# Minibinder design review: a Streptomyces COQ10 START domain protein

The target was the coenzyme Q-binding protein COQ10 START domain-containing protein from Streptomyces.

Target sequence: MENTQHTEHTVTAQAPQSVVWEVLTDIENYPNLFGATKSAVITERGDGYEIARLEVDVSGQLQAWTTRRDLDPELGVVAYRQLETAPLVEHMSGEWRALPYGPDRTQIVLTHDFAARQEGADGKVAGKFTHAEAHEMLAGAVERNSTAHLAAVRDEAERRAARAKRAA

Starting binder: QINVTFTLSKEDREEYKKFYRFLIKLYIKLIKKAENDEDGEKALEKFQEMLAEFREELRERRRR

Modelled complex:
């Protein structure tokens, strides 16, 4: 059990918490928000959770994984973990948090807890990389995706909030 | 905007998760009782200070 890297990224959205929550929980809309996400389909729902299959373009290659999300609307938390992971990933989990910050402001937090796979029998991760290389590649992707995903969620929530005010 | 990166053992990660979920529960109760935006902002600042102090404690464990 190797050490897990933990990251936290945050932005502030000029939108009510309830609007941010709607954006975060609408996983089937993620292809419209995140340019690399090509599809997101809920395959199972239960009491307080959902399982979805995502297809994502990673550096020109379509990859897929299965994620479980546990939804806590009272706390404004979406806890996620990958059940089936991409080739470099040993494990990946984290949370989205929508923290109210006034009636028209929300602090959005995205966390990742992750580790790259160890070298396999061929001495490589995914037939190509050392563990250190795989970890560096994964950490870079997490940083870029965290920044991009937070901006996308913020922008969509602000767009919806602005439309709601014009309609009111 | 706050970006935080650090390495955690499995046990420290679980301890951190329990701590921040507890703090979120306190924060939500405080924000529900807030009578104005200033009270809400003070609650958020305190929540973030407590969480940052705990993150620093976990980092110090890693240095040792």
């Amino acid at each position: 059990m190797e050490n897990t890297q933990h990251t936290e990224h945050t932005v502030t959205a000029q939108a009510p918490q309830s609007v941010v929550w709607e954006v975060l929980t609408d996983i089937e809309n993620y292809p419209n928000l995140f340019g690399a996400t090509k599809s997101a389909v809920i395959t199972e729902r239960g009491d307080g959770y959902e399982i979805a299959r995502l297809e994502v373009d990673v550096s020109g290659q379509l990859q897929a994984w299965t994620t479980r999300r546990d939804l806590d609307p009272e706390l404004g938390v979406v806890a996620y973990r990958q059940l089936e992971t991409a080739p470099l990933v040993e494990h990946m989990s984290g949370e989205w948090r929508a923290l109210p910050y006034g009636p028209d402001r929300t602090q959005i937090v995205l966390t990742h807890d992750f580790a790259a796979r160890q070298e396999g029998a061929d001495g490589k991760v995914a037939g190509k990389f050392t563990h250190a290389e795989a970890h560096e590649m994964l950490a870079g992707a997490v940083e870029r995706n965290s920044t991009a995903h937070l901006a996308a969620v913020r922008d969509e929530a602000e767009r919806r909030a602005a439309r709601a005010k014009r309609a009111a | 905007q706050i970006n935080v990166t650090f390495t955690l053992s499995k046990e420290d990660r679980e301890e951190y998760k329990k701590f921040y979920r507890f703090l979120i529960k306190l924060y939500i109760k405080l924000i529900k009782k807030a009578e104005n935006d200033e009270d809400g902002e003070k609650a958020l600042e305190k929540f973030q200070e407590m969480l940052a102090e705990f993150r620093e404690e976990l980092r110090e464990r890693r240095r040792r």

All structures and changes in binding described here were computed, not measured.

## Trial 1: Y16->N

Y16->N made binding less likely, by the model, than for the reference (the best design so far, here the starting binder). From the binder's first helix, Y16 had rested against target H6 and E8 and hydrogen-bonded to E8. Asparagine is probably too short to do the same, though the variant could not be placed reliably on the target.

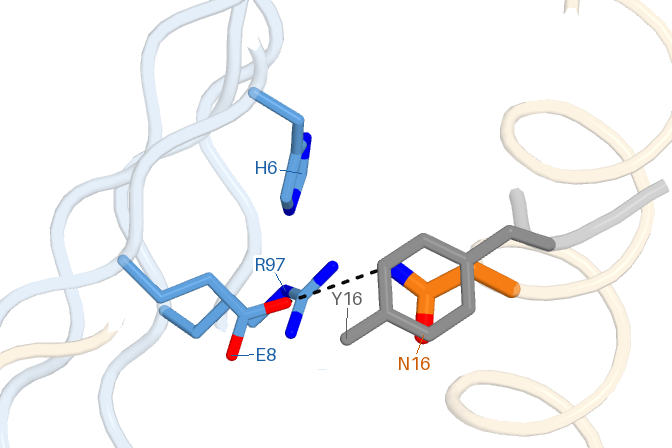
Y16->N near target H6, E8 and R97, with the old side chain gray, the new one orange and target residues blue. Only one of the repeated predictions is pictured each time, with dashes for its possible hydrogen bonds; the text follows the consensus of the predictions, so the two can differ.

## Trial 2: R55->P

With R55->P, the model judged the binder less likely to bind. R55, in the second helix, had formed a salt bridge with target E8. The variant's binding position was uncertain, but proline removes the charge and tends to disrupt helices, and either effect could explain the setback.

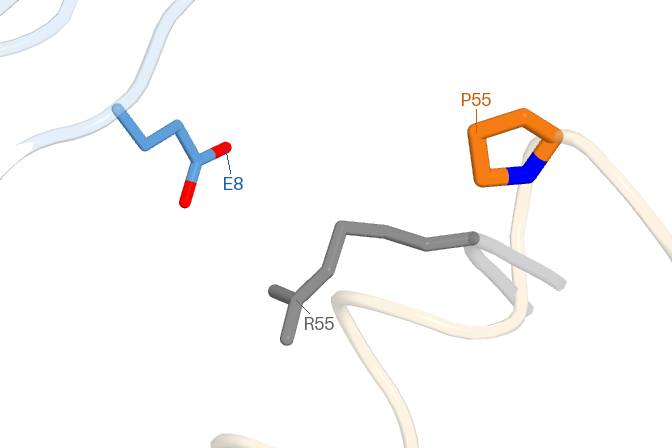
R55->P beside target E8.

## Trial 3: T7->V

T7->V left the predicted likelihood of binding about the same, so the reference stayed. On the binder's strand, T7 had only grazed target N3, T4 and Q5, and valine similarly brushed N3 and T4. The threonine hydroxyl apparently contributed little.

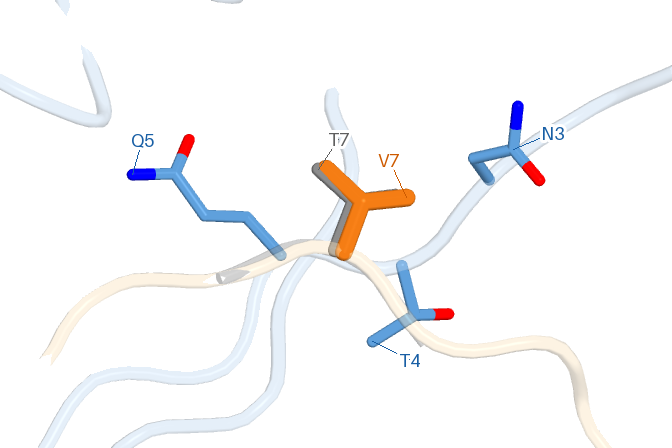
T7->V near target N3, T4 and Q5.

## Trial 4: V4->A/R21->E/K25->L

The combination V4->A/R21->E/K25->L was predicted to be less likely to bind. Binder V4 had paired its backbone with target E8, while on the first helix R21 had formed a salt bridge with target E95 and K25 had leaned on target L75. The variant had no dependable bound structure. Placing a negative charge opposite E95 was a plausible cause, but no mutation was tested alone.

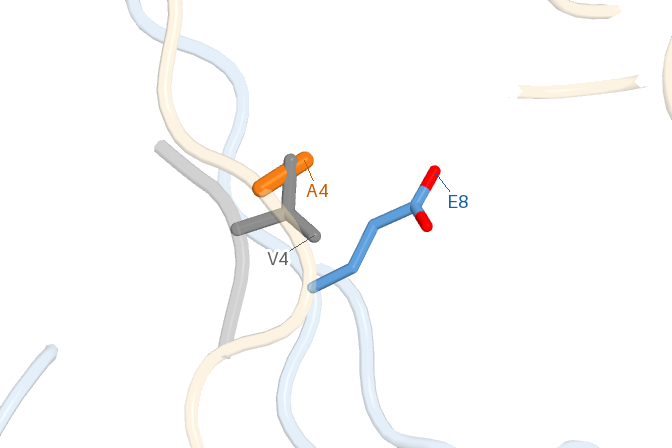
V4->A beside target E8.

## Trial 5: F6->A

F6->A lowered the modelled chance of binding. Alanine preserved this strand position's backbone hydrogen bond with target H6 but gave up the ring's packing against it. Binder L8 also lost its backbone bond to target T4, Y16 its contact with H6, and Y20 its hydrogen bond to target E95. The phenylalanine may therefore have supported both the strand and the neighboring helix.

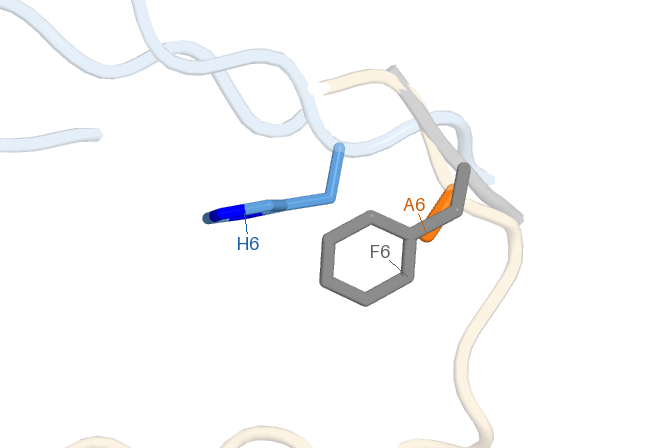
F6->A beside target H6.

## Trial 6: L44->H

L44->H made the binder more likely to bind, by the model, and became the reference. Leucine, in the second helix, had lain against target Y101. Histidine kept that contact and added a hydrogen bond to target Q107, while binder E41 gained one to Y101. A ring able to both pack and hydrogen-bond seemed well suited to this partly polar patch.

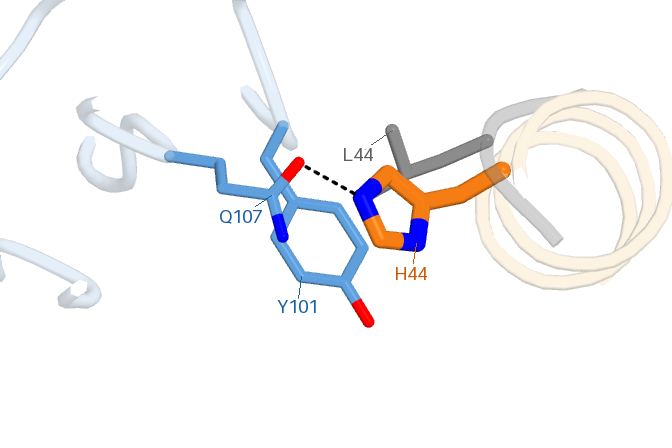
L44->H with target Y101 and Q107.

## Trial 7: T7->P

For T7->P, binding was predicted to be about as likely as before, and threonine was retained. Proline only skimmed target T4 and Q5. Binder V4 gained packing with target E8, but binder T5 lost contact with target Q5, and R13 lost its bonds to target E2 and T4. Like valine, proline suggested that this side chain mattered little.

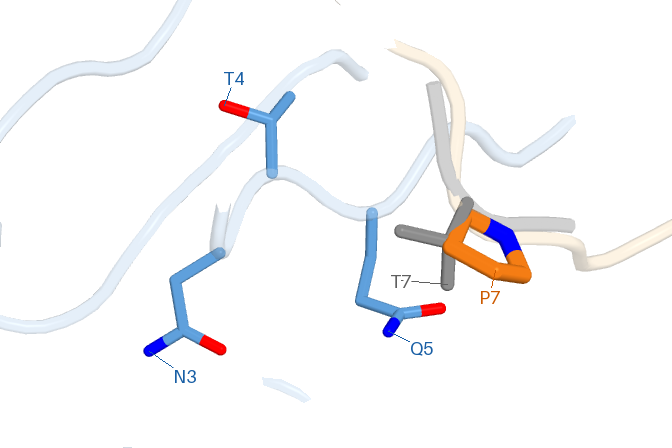
T7->P near target N3, T4 and Q5.

## Trial 8: F6->T

The model rated F6->T far less likely to bind. Threonine kept both the backbone bond and side-chain contact with target H6. Binder I2 exchanged its backbone bond to target T10 for packing, and R13 lost its hydrogen bond to target T4. These shifts did not readily explain so large a drop. Together with the alanine result, it suggested that position 6 needed a large hydrophobic side chain.

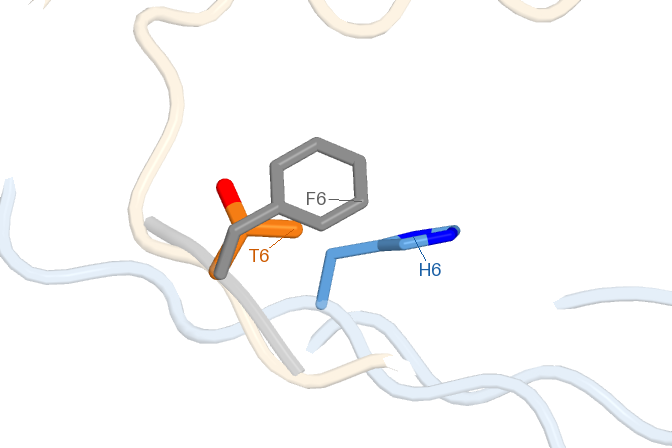
F6->T beside target H6.

## Trial 9: K25->S

K25->S made no real difference to the predicted chance of binding and was not kept. Lysine had rested on L75, in a target loop, whereas the shorter serine scarcely reached it. That contact appeared dispensable.

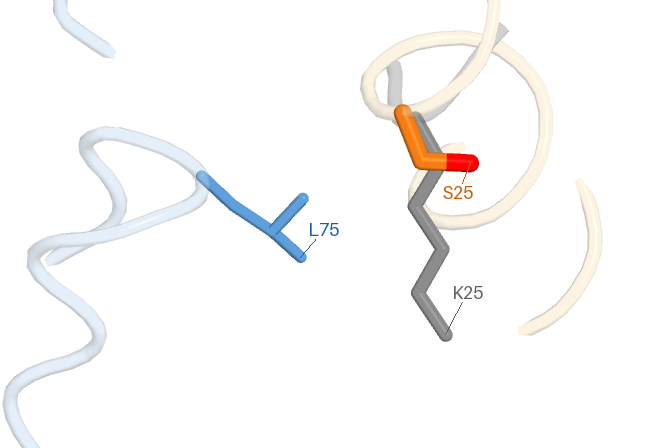
K25->S beside target L75.

## Trial 10: T5->Q/I24->L/R62->Y

Together, T5->Q/I24->L/R62->Y raised the modelled likelihood of binding, and all three were carried forward. On the binder's strand, glutamine maintained threonine's contacts with target Q5 and T7. In the first helix, L24 still met target L75 but lost isoleucine's contact with L99. Near the end of the second helix, Y62 settled against target N3, where arginine had made no lasting contact. Binder V4 also gained packing with target E8. The added contacts may have helped, but no single mutation could be credited.

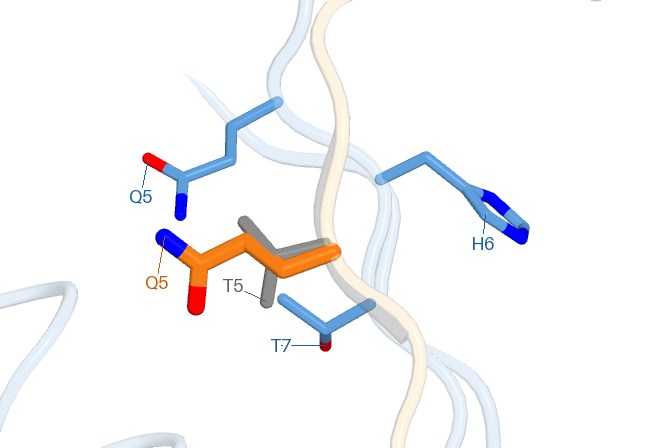
T5->Q near target Q5, H6 and T7.

## Trial 11: L24->F

After L24->F, binding was far less likely, by the model. Phenylalanine kept leucine's contact with target L75 and also reached L99, so the contacts alone did not account for the result. Since isoleucine had touched the same residues, the rigid ring may simply have been too bulky for a space that accommodated branched aliphatic side chains.

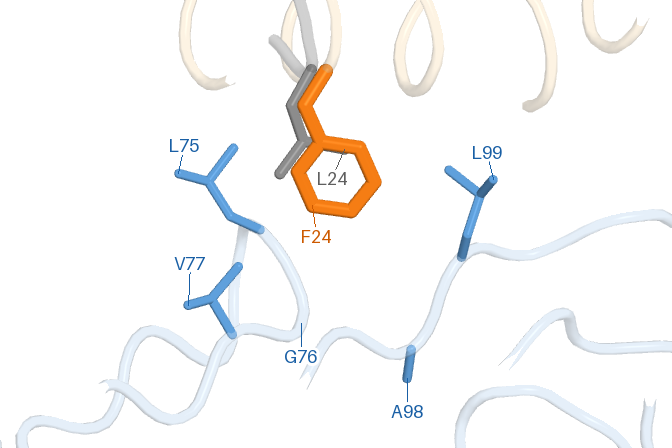
L24->F among target L75, V77 and L99.

## Trial 12: Y16->N/Y20->M/F47->A

Y16->N/Y20->M/F47->A sharply reduced the predicted likelihood of binding. Binder N16 lost tyrosine's contacts with target H6 and E8. M20 still lay against target R97 but lacked tyrosine's hydrogen bond to it, and A47 no longer reached target L99. Binder L24 shifted from target L75 to R97, and E41 let go of target Y101, although binder H44 and Q48 picked up contacts nearby.

Removing three aromatic side chains probably hollowed out the interface. Y16->N had been unfavorable alone, but each mutation's share here was unresolved.

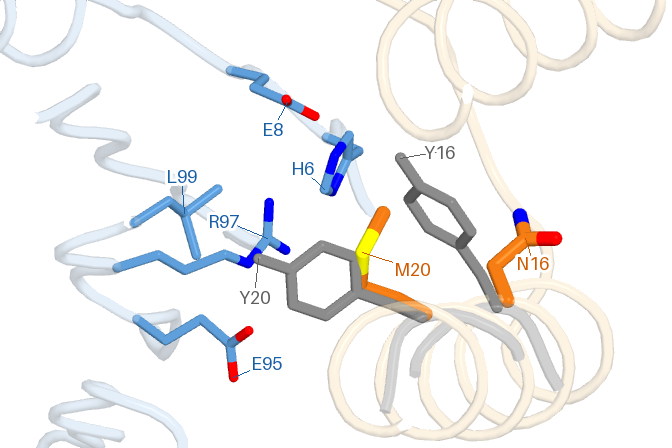
Y20->M and Y16->N near target H6, E8, E95, R97 and L99.

## Trial 13: R13->S

R13->S yielded a binder that the model found more likely to bind, and it became the reference. Early in the first helix, arginine had contacted target T4 and D113 and hydrogen-bonded to target S93. Serine only just reached D113. Binder T7 gained a hydrogen bond to target Q5, while binder Q5 and L8 lost packing with target Q5 and H6, respectively. The contacts offered no clear explanation, though a smaller side chain may have eased crowding beside the paired strands.

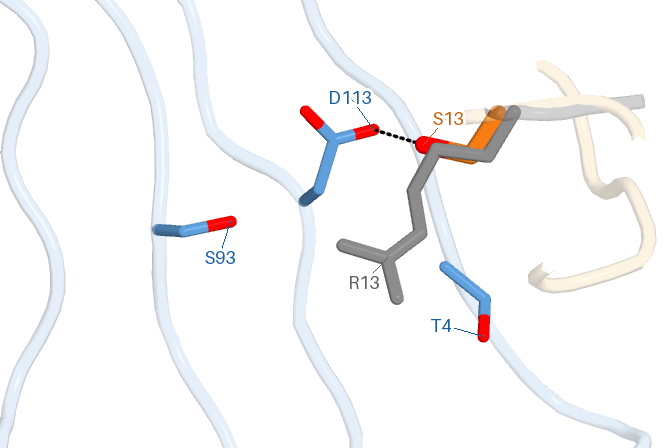
R13->S near target T4, S93 and D113.

## Trial 14: Y62->K

With Y62->K, the design was predicted to be far less likely to bind. Y62 had only a marginal contact with target N3 in this reference, and the lysine variant could not be positioned with confidence. So faint a contact did not explain the drop. Nor was positive charge an obvious cause, since the starting binder had carried arginine here.

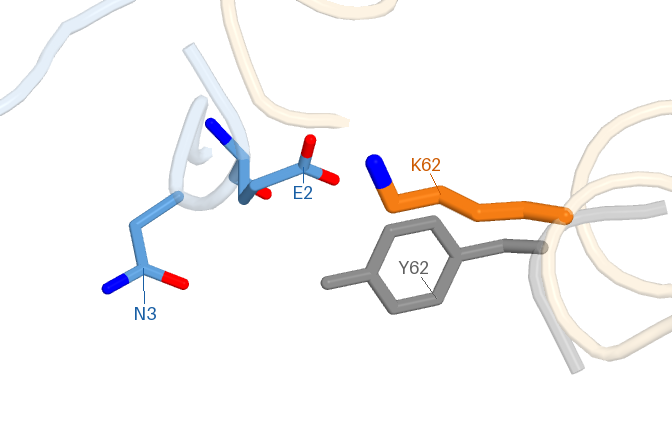
Y62->K near target E2 and N3, with the variant laid onto the earlier design's pose.

## Trial 15: F47->V

Binding became less likely with F47->V, according to the model. Phenylalanine had reached from the second helix to target L99, and valine, like alanine earlier, fell short. Binder E41 again lost its packing and hydrogen bond with target Y101, although Y16 gained packing with target E8. The large ring probably helped seat this helix on the target's sheet.

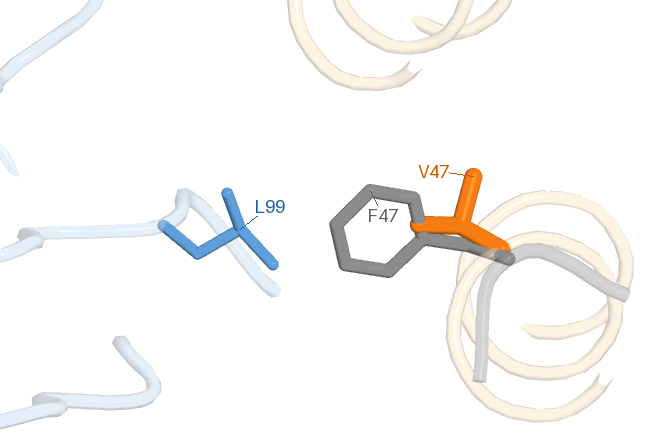
F47->V beside target L99.

## Trial 16: G40->I

G40->I was more likely to bind, by the model, and was adopted as the reference. Glycine had made no consistent contact, whereas isoleucine extended from the second helix onto target Y101 and G102. Binder E11 also gained contact with target M1, and binder N3 lost contact with target H9. Isoleucine plausibly covered unused surface, and replacing a flexible glycine may have steadied the helix.

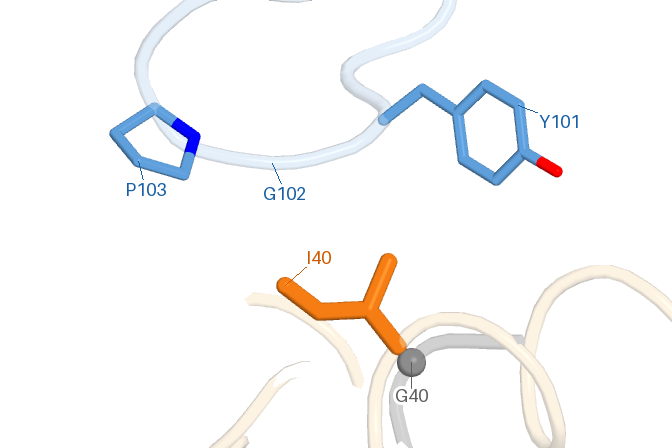
G40->I near target Y101, G102 and P103.

## Trial 17: I2->K

The modelled chance of binding was essentially unchanged by I2->K, so the reference stood. In the binder's N-terminal loop, isoleucine had touched target H9 and E143, while lysine found no stable partner. Binder N3 regained contact with H9, and E11 lost target M1. These peripheral contacts seemed to carry little weight.

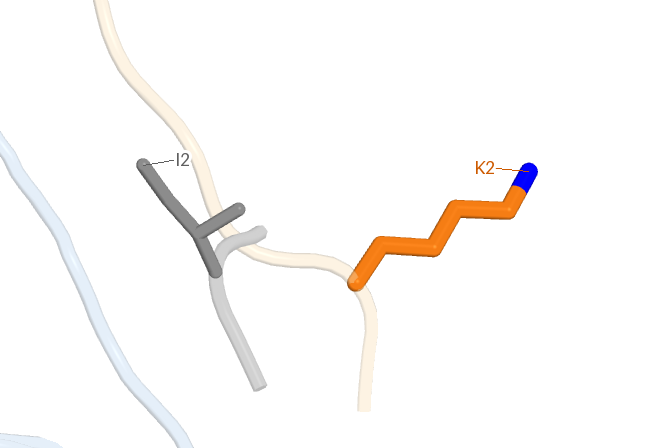
I2->K, with the old binder laid onto the new pose and no target residue close enough to be drawn.

## The final design

The best design came from trial 16 and carried T5->Q/R13->S/I24->L/G40->I/L44->H/R62->Y. It was predicted to be far more likely to bind than the starting binder, and its interface was modelled with confidence.

Final binder: QINVQFTLSKEDSEEYKKFYRFLLKLYIKLIKKAENDEDIEKAHEKFQEMLAEFREELRERYRR

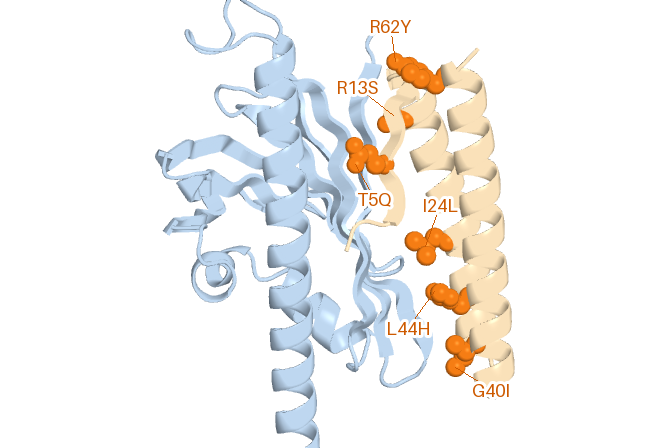
The final complex, with the target pale blue, the binder pale orange and side chains that differ from the start shown as orange spheres.

## What this target wants from a binder

The predictions favored a binder strand paired through its backbone with target T4, H6 and E8, supported by two helices lying across the sheet. Aromatic side chains appeared central: binder F6 against target H6, Y16 against H6 and E8, and F47 against L99. Binder R55 and R21 supplied positive charges opposite target E8 and E95, and Y20 covered target R97, although R21 and Y20 were changed only in combinations.

Around target Y101, the model preferred a hydrophobic isoleucine at binder position 40 and a histidine at 44 that could also hydrogen-bond to target Q107. It favored a small serine at 13, which hydrogen-bonded to target D113 in the final structure, a medium aliphatic side chain at 24 beside target L75, and tyrosine over lysine at 62 near target N3. Binder positions 2, 7 and 25 tolerated the substitutions tried.

The predictions argued against shrinking the aromatics at binder positions 6, 16 and 47, putting phenylalanine at 24, or placing proline at 55. Contacts alone were a poor guide to predicted binding: phenylalanine at 24 touched more of the target and fared much worse, while serine at 13 touched less and fared better.